# Tuning an antibody against a Botrimarina protein

The target is a carboxypeptidase regulatory-like domain-containing protein from Botrimarina.

Target sequence: MAVGCGGPTAQVSGHARFDDGSPIKGAVRSIIFVPTDDTTAEVRQSASGSIADDGSFTLVRRKAGDGVYKGKYAVTFMILKDPKAGGLLVPEKYTFRDDTPFTVEVTGDRDDLLFELEKP

Starting antibody Fv, numbered sequentially along each chain: VH: EVKLEESGGGLVQPGGSLKLSCAASGFLFSIFELSWVRQTPDKRLELVAATIESLGYIYYPDSVKGRFTISRDRAKNTLYLQMSSLKSEDTAMYYCTRDLSVDDGPFKYWGQGTLVTVSA VL: DIVMTQSQKFMSTSVGDRVTVTCKASQNVNDFLAWYQQKPGQSPKGLIYSATNRQSGVPDRFIGSGSGTDFTLTISNVQSGDLAEYFCQQYFTDSTTFGAGTKLELK

A model of the two together, with the target as the first chain:
């Protein structure tokens, strides 16, 4: 028997860059969607993706294609000089869930997200 | 260079409280997953708390939920475990741990441990 | 919780031998499986992550294999320094759990 389409998850992708158009660089370049305290998501699970050299990212939870639970997310960025010791290469506010200026409500598939960060 | 040093263990009666400390150095404290893992006298290992400060992530297993609280002092690079309503089964060596990175496995760095004994 | 079973509590071996430590998960954990070594009086030390990847500094005679529910740690050419206790751990879920350990001893 057929089941309903979509279910509770969505495919989410987009681009991230600095607000002057320049690319984000770093040994670690990750974007992380962190459920907010008031999220309506059925499951409170973060999703993340690597930011490619052209700024593109695709979010996954555990493996490619598993998408993102629909709900409200704070959008954080983990941009590091050194994966072992750290060393933030963007303003600290973008790395903390409670300080980031970015919030996204995921209601369905989308590929048009754009995040522009201030340089440190 | 990554270093973790636990302290605060000791002998306490059932129903009592203790606060454990883990002094951390060599890495950017707020962005890595830090955990408390205990080893009971029969050598069994158990996660008792985990946190990633930047993401607002905190986890407790049911065995300690409501009795143990993980916290941190960012300025001092120190992780804490506040334990209350202690039981004899909480007797264990308590280790502070840090992951390698988000994708590289669960527990790479371990301190030397601090012993907690809960006995009348 | 996912129960991790190491069916052998003790294994006897000799220097130069090949031994295989097993670990079974009560449900699928994909490849989210780690192995730890613990020598007497020491903290656990990570050996293997993602079922097959050796941690930095771990000799290539330590080989992790398996996926899903059935996992092994094989130690070839056992050295006296390998006489320790070995634990598996699933980290597929936030409620990460460990096996009870397998102690490797000299015959």

All structures and binding effects described here are predicted by computation, and none has been measured.

## 1. VH Ile31→Val and VL Phe92→Asp

What happens when CDR-H1 loses a methyl group and CDR-L3 trades a ring for an acid?

Prediction: The design outperforms the starting antibody in silico. VL Asp92 keeps the backbone hydrogen bond to target Arg62 and adds a salt bridge with it. VH Val31 still touches target Met78 but no longer Leu80. Elsewhere, VH Tyr109 gains target Lys84, while VH Leu55 loses target Val34. The charge pairing plausibly helps, though neither mutation is tested alone. Both carry forward into the template, the best design so far.

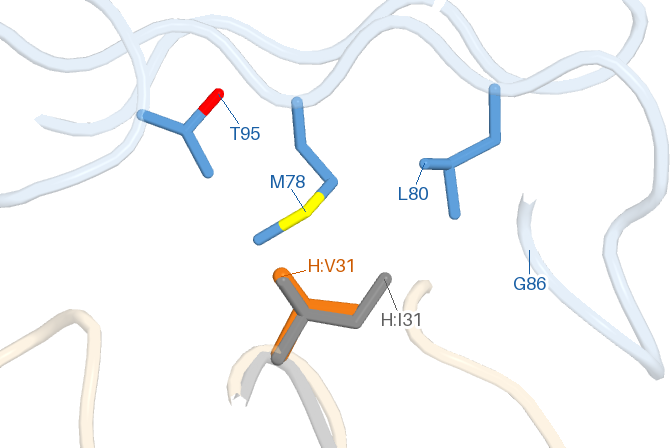
VH Ile31→Val, with the old side chain gray, the new one orange, and target Met78, Leu80, Gly86 and Thr95 blue. The close-ups each come from a single predicted structure, whose polar contacts are dashed; the text follows the consensus of the predictions, so the two can differ.

## 2. VH Leu55→Met and VH Asp103→Val

How does a flexible methionine in CDR-H2 fare alongside a valine in CDR-H3?

Prediction: This is a poorer predicted binder than the template. VH Met55 contacts target Val34 instead of Ile32, and VH Val103 exchanges a hydrogen bond to target Ser30 for contact with target Val28. Either exchange could be responsible, and neither mutation is kept.

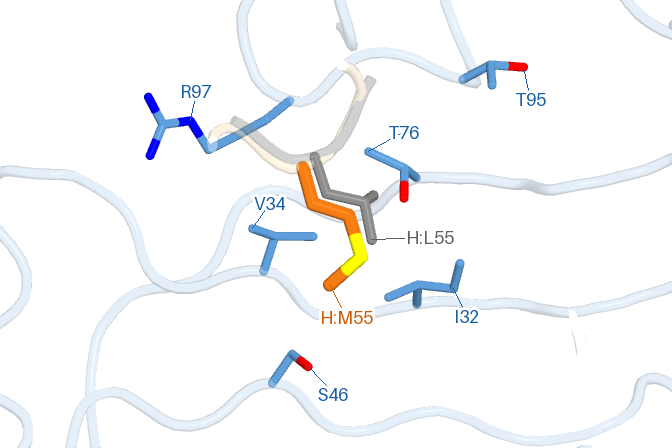
VH Leu55→Met, with target residues including Ile32, Val34 and Thr76.

## 3. VH Phe32→Leu

What if this CDR-H1 residue stays hydrophobic without its ring?

Prediction: The mutation is expected to reduce affinity sharply. VH Phe32 lies against target Pro83, Ala85 and Gly86, and its flat face may suit that loop. The leucine variant cannot be placed reliably, so its contacts are unknown. Phenylalanine stays.

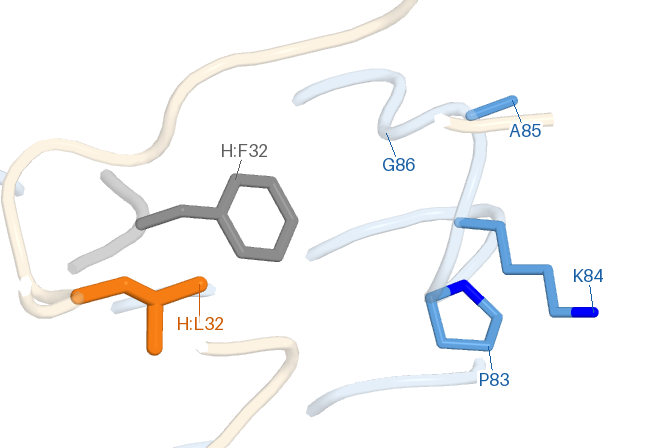
VH Phe32→Leu beside target Pro83, Lys84, Ala85 and Gly86.

## 4. VH Ser30→Val

Does this CDR-H1 position prefer serine or a branched, nonpolar residue?

Prediction: Valine underperforms in silico, so serine remains. Both touch target Phe96, but with valine present, VH Val102 loses target Leu80. The added bulk may shift neighboring loops, although the contacts give no clear cause.

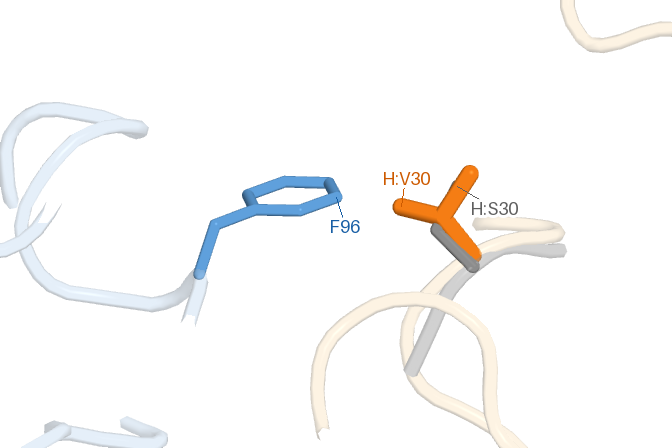
VH Ser30→Val next to target Phe96.

## 5. VL Phe32→Gln

What does a polar amide do in place of this CDR-L1 ring?

Prediction: Expected affinity is about the same. VL Phe32 only grazes target Arg62, and glutamine finds no lasting contact, so there seems little to lose. The template is unchanged.

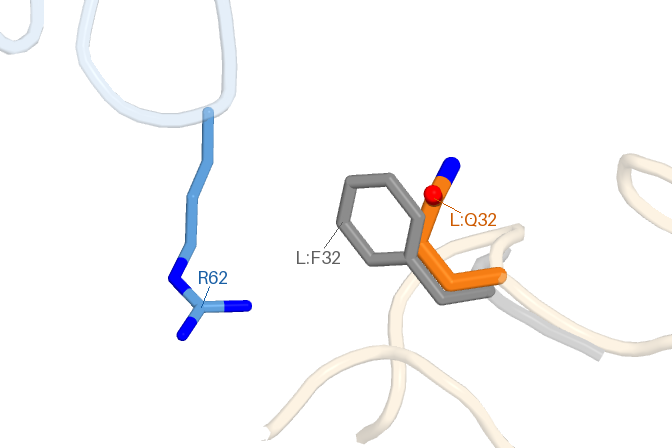
VL Phe32→Gln near target Arg62.

## 6. VL Phe32→Glu

And what about a negative charge at that position?

Prediction: The design roughly matches the template in silico and is not adopted. Glutamate could in principle pair with target Arg62, which the ring brushes, but it makes no stable contact. A nearby opposite charge does not guarantee a salt bridge.

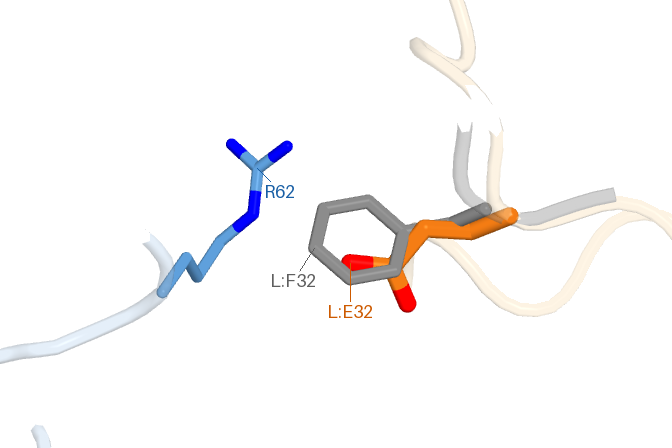
VL Phe32→Glu near target Arg62.

## 7. VH Leu55→Val

What follows from shortening this CDR-H2 side chain by one carbon?

Prediction: The result is a far poorer predicted binder. Leucine contacts target Ile32, whereas valine touches Val34 on the same target strand. Valine probably lacks the reach and shape to cover this hydrophobic surface, and leucine is retained.

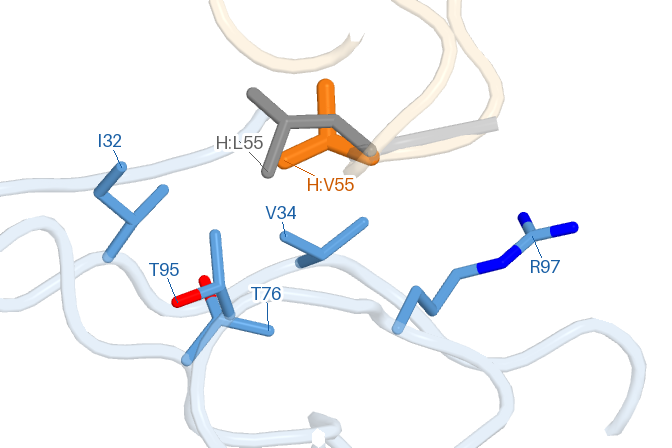
VH Leu55→Val, with target Ile32, Val34, Thr76, Thr95 and Arg97.

## 8. VH Leu28→Val and VH Phe32→Trp

What if one CDR-H1 side chain shrinks while another grows?

Prediction: The pair underperforms the template by a wide margin in silico. VH Val28 touches target Gly86, giving up leucine's contact with target Leu88 and the backbone hydrogen bond with target Ala85. VH Trp32 keeps target Pro83 but exchanges Ala85 and Gly86 for Leu80, which VH Val102 loses.

New contacts from VH Val31 to target Thr95 and from VH Leu55 to target Val34 evidently do not compensate. The fit around target Ala85 appears disturbed, but the blame cannot be divided. Both mutations are dropped.

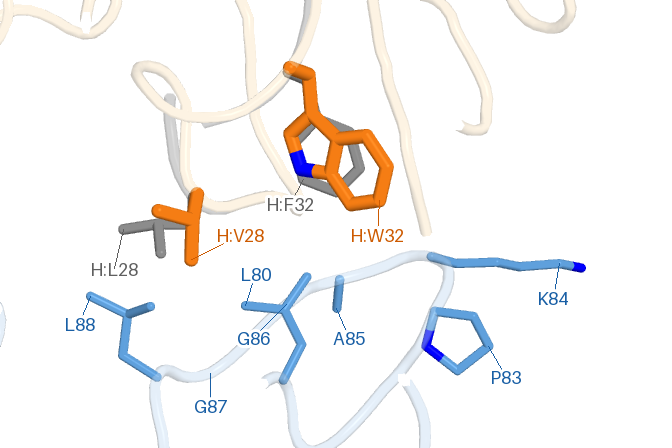
VH Leu28→Val and VH Phe32→Trp, with target Leu80 and Pro83 through Leu88.

## 9. VH Val31→Leu and VH Val102→Pro

How do a longer CDR-H1 side chain and a CDR-H3 proline combine?

Prediction: Together they are expected to reduce affinity. Both valines touch target Met78, and VH Val102 also reaches target Leu80. VH Leu31 meets target Thr95 instead, while VH Pro102 has no persistent partner. VH Leu28 gains target Gly87, but VH Phe32 loses target Pro83, Ala85 and Gly86. Leucine's bulk or proline's rigidity may displace the loops, and both valines stay.

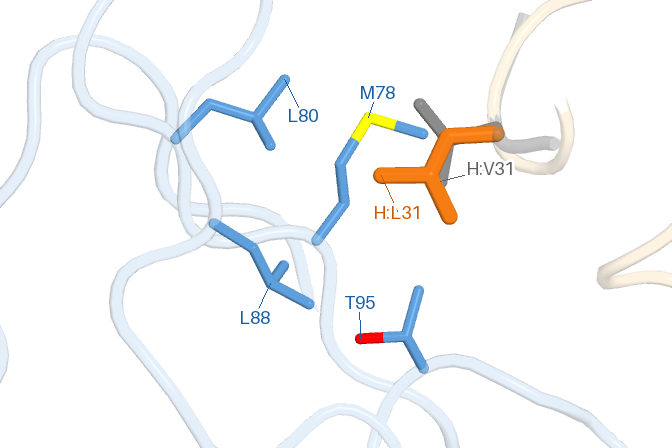
VH Val31→Leu among target Met78, Leu80, Leu88 and Thr95.

## 10. VH Asp103→Leu

What comes of replacing this CDR-H3 acid with leucine?

Prediction: The design is a better predicted binder and becomes the template. VH Leu103 gives up the hydrogen bond to target Ser30 and rests against target Ile32. VH Leu55 also gains target Val34, Thr76 and Met78. The leucines probably bury this largely nonpolar strand surface together. The shorter VH Val103 in design 2 touches target Val28 instead, though its companion mutation prevents a clean comparison.

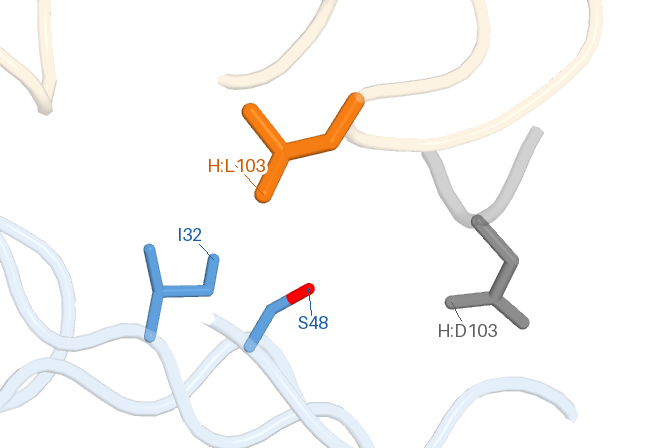
VH Asp103→Leu near target Ile32 and Ser48, with the old binder overlaid on the new pose.

## 11. VH Leu55→Thr

How does a smaller, hydroxyl-bearing residue behave here?

Prediction: A large reduction in affinity is expected. Leucine spans target Ile32, Val34, Thr76 and Met78, but threonine reaches only Val34. Since nonpolar valine also fares badly, lost reach seems a likelier cause than polarity alone. Leucine stays.

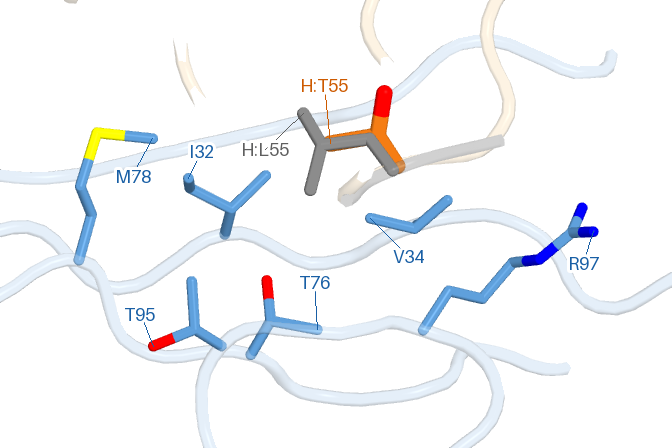
VH Leu55→Thr, with target residues including Ile32, Val34, Thr76 and Met78.

## 12. VH Tyr109→Thr

What if this CDR-H3 position keeps a hydroxyl but has no ring?

Prediction: The design underperforms in silico and is set aside. Tyrosine lies against target Lys84, while threonine holds no contact. VH Phe32 picks up that lysine, but VH Leu55 loses target Thr76 and Met78, and VH Leu103 loses target Ile32. The ring may therefore help orient the wider interface.

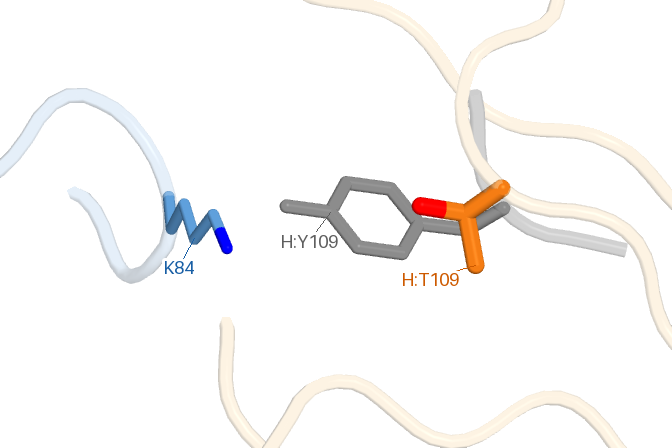
VH Tyr109→Thr beside target Lys84.

## 13. VL Phe32→Gln

How does this mutation fare with VH Leu103 in the template?

Prediction: Computed affinity is essentially unchanged. The ring now rests against target Arg62 and glutamine forms no lasting contact, suggesting that this packing contributes little. The template keeps phenylalanine.

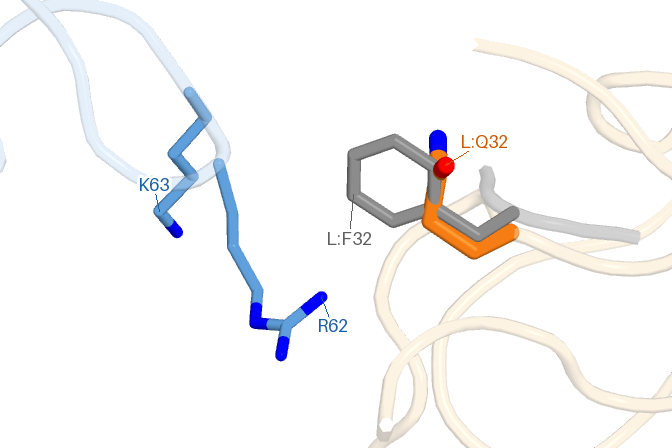
VL Phe32→Gln near target Arg62 and Lys63.

## 14. VH Gly56→Ala

What does an added methyl group do in CDR-H2?

Prediction: The design performs about as well as the template in silico. Alanine contacts target Arg97, which glycine only skims, but VH Leu55 loses target Thr76. These effects may cancel, and glycine is kept.

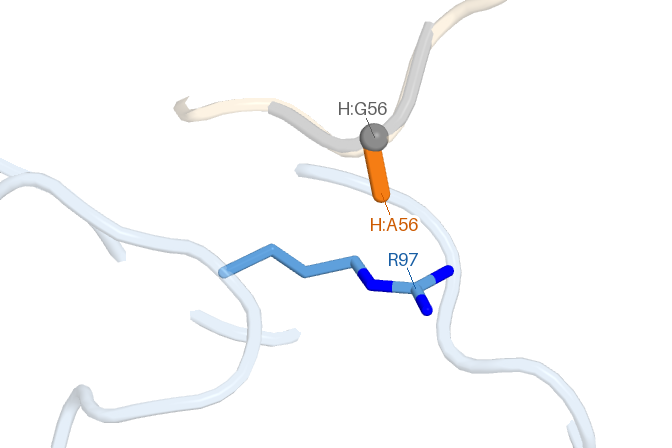
VH Gly56→Ala beside target Arg97.

## What the predictions favor

Design 10 is the best overall and a far better predicted binder than the start, with a confidently modelled interface. It carries VH Ile31→Val, VH Asp103→Leu and VL Phe92→Asp.

Final sequence: VH: EVKLEESGGGLVQPGGSLKLSCAASGFLFSVFELSWVRQTPDKRLELVAATIESLGYIYYPDSVKGRFTISRDRAKNTLYLQMSSLKSEDTAMYYCTRDLSVLDGPFKYWGQGTLVTVSA VL: DIVMTQSQKFMSTSVGDRVTVTCKASQNVNDFLAWYQQKPGQSPKGLIYSATNRQSGVPDRFIGSGSGTDFTLTISNVQSGDLAEYFCQQYDTDSTTFGAGTKLELK

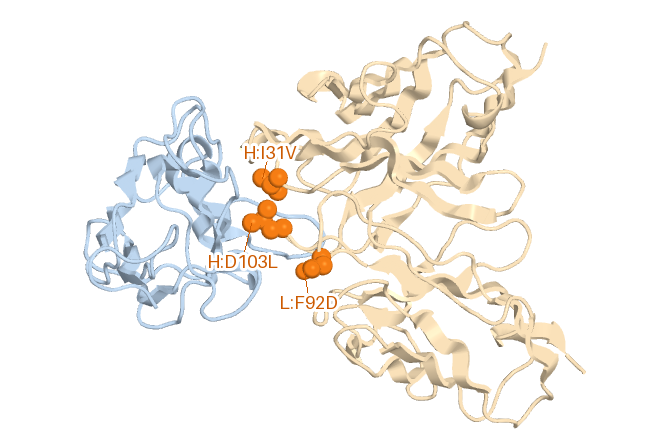
The final complex, with the target pale blue, the binder pale orange and the mutated side chains as orange spheres.

On the target's strands, the predictions favor aliphatic side chains of suitable reach: VH Leu55 and Leu103 over target Ile32, with VH Val31 and Val102 on target Met78. Along the target's Lys84 to Leu88 loop, they favor the rings of VH Phe32 and Tyr109. VH Phe27 also lies there, and VH Leu28 and Arg98 hydrogen-bond to that loop's backbone.

Beside target Phe96, small VH Ser30 is preferred to valine, while VH Ser54 makes a backbone hydrogen bond with target Arg97. An acid at VL 92 may suit target Arg62, although the final model retains only their backbone hydrogen bond. VL 32 and VH 56 tolerate the replacements tried.

The predictions argue most strongly against shortening VH Leu55 or removing the ring of VH Phe32, and also against removing that of VH Tyr109. VH Val28, Leu31, Trp32, Met55, Pro102 and Val103 warrant caution, though each underperforms only as part of a pair and is never tested alone.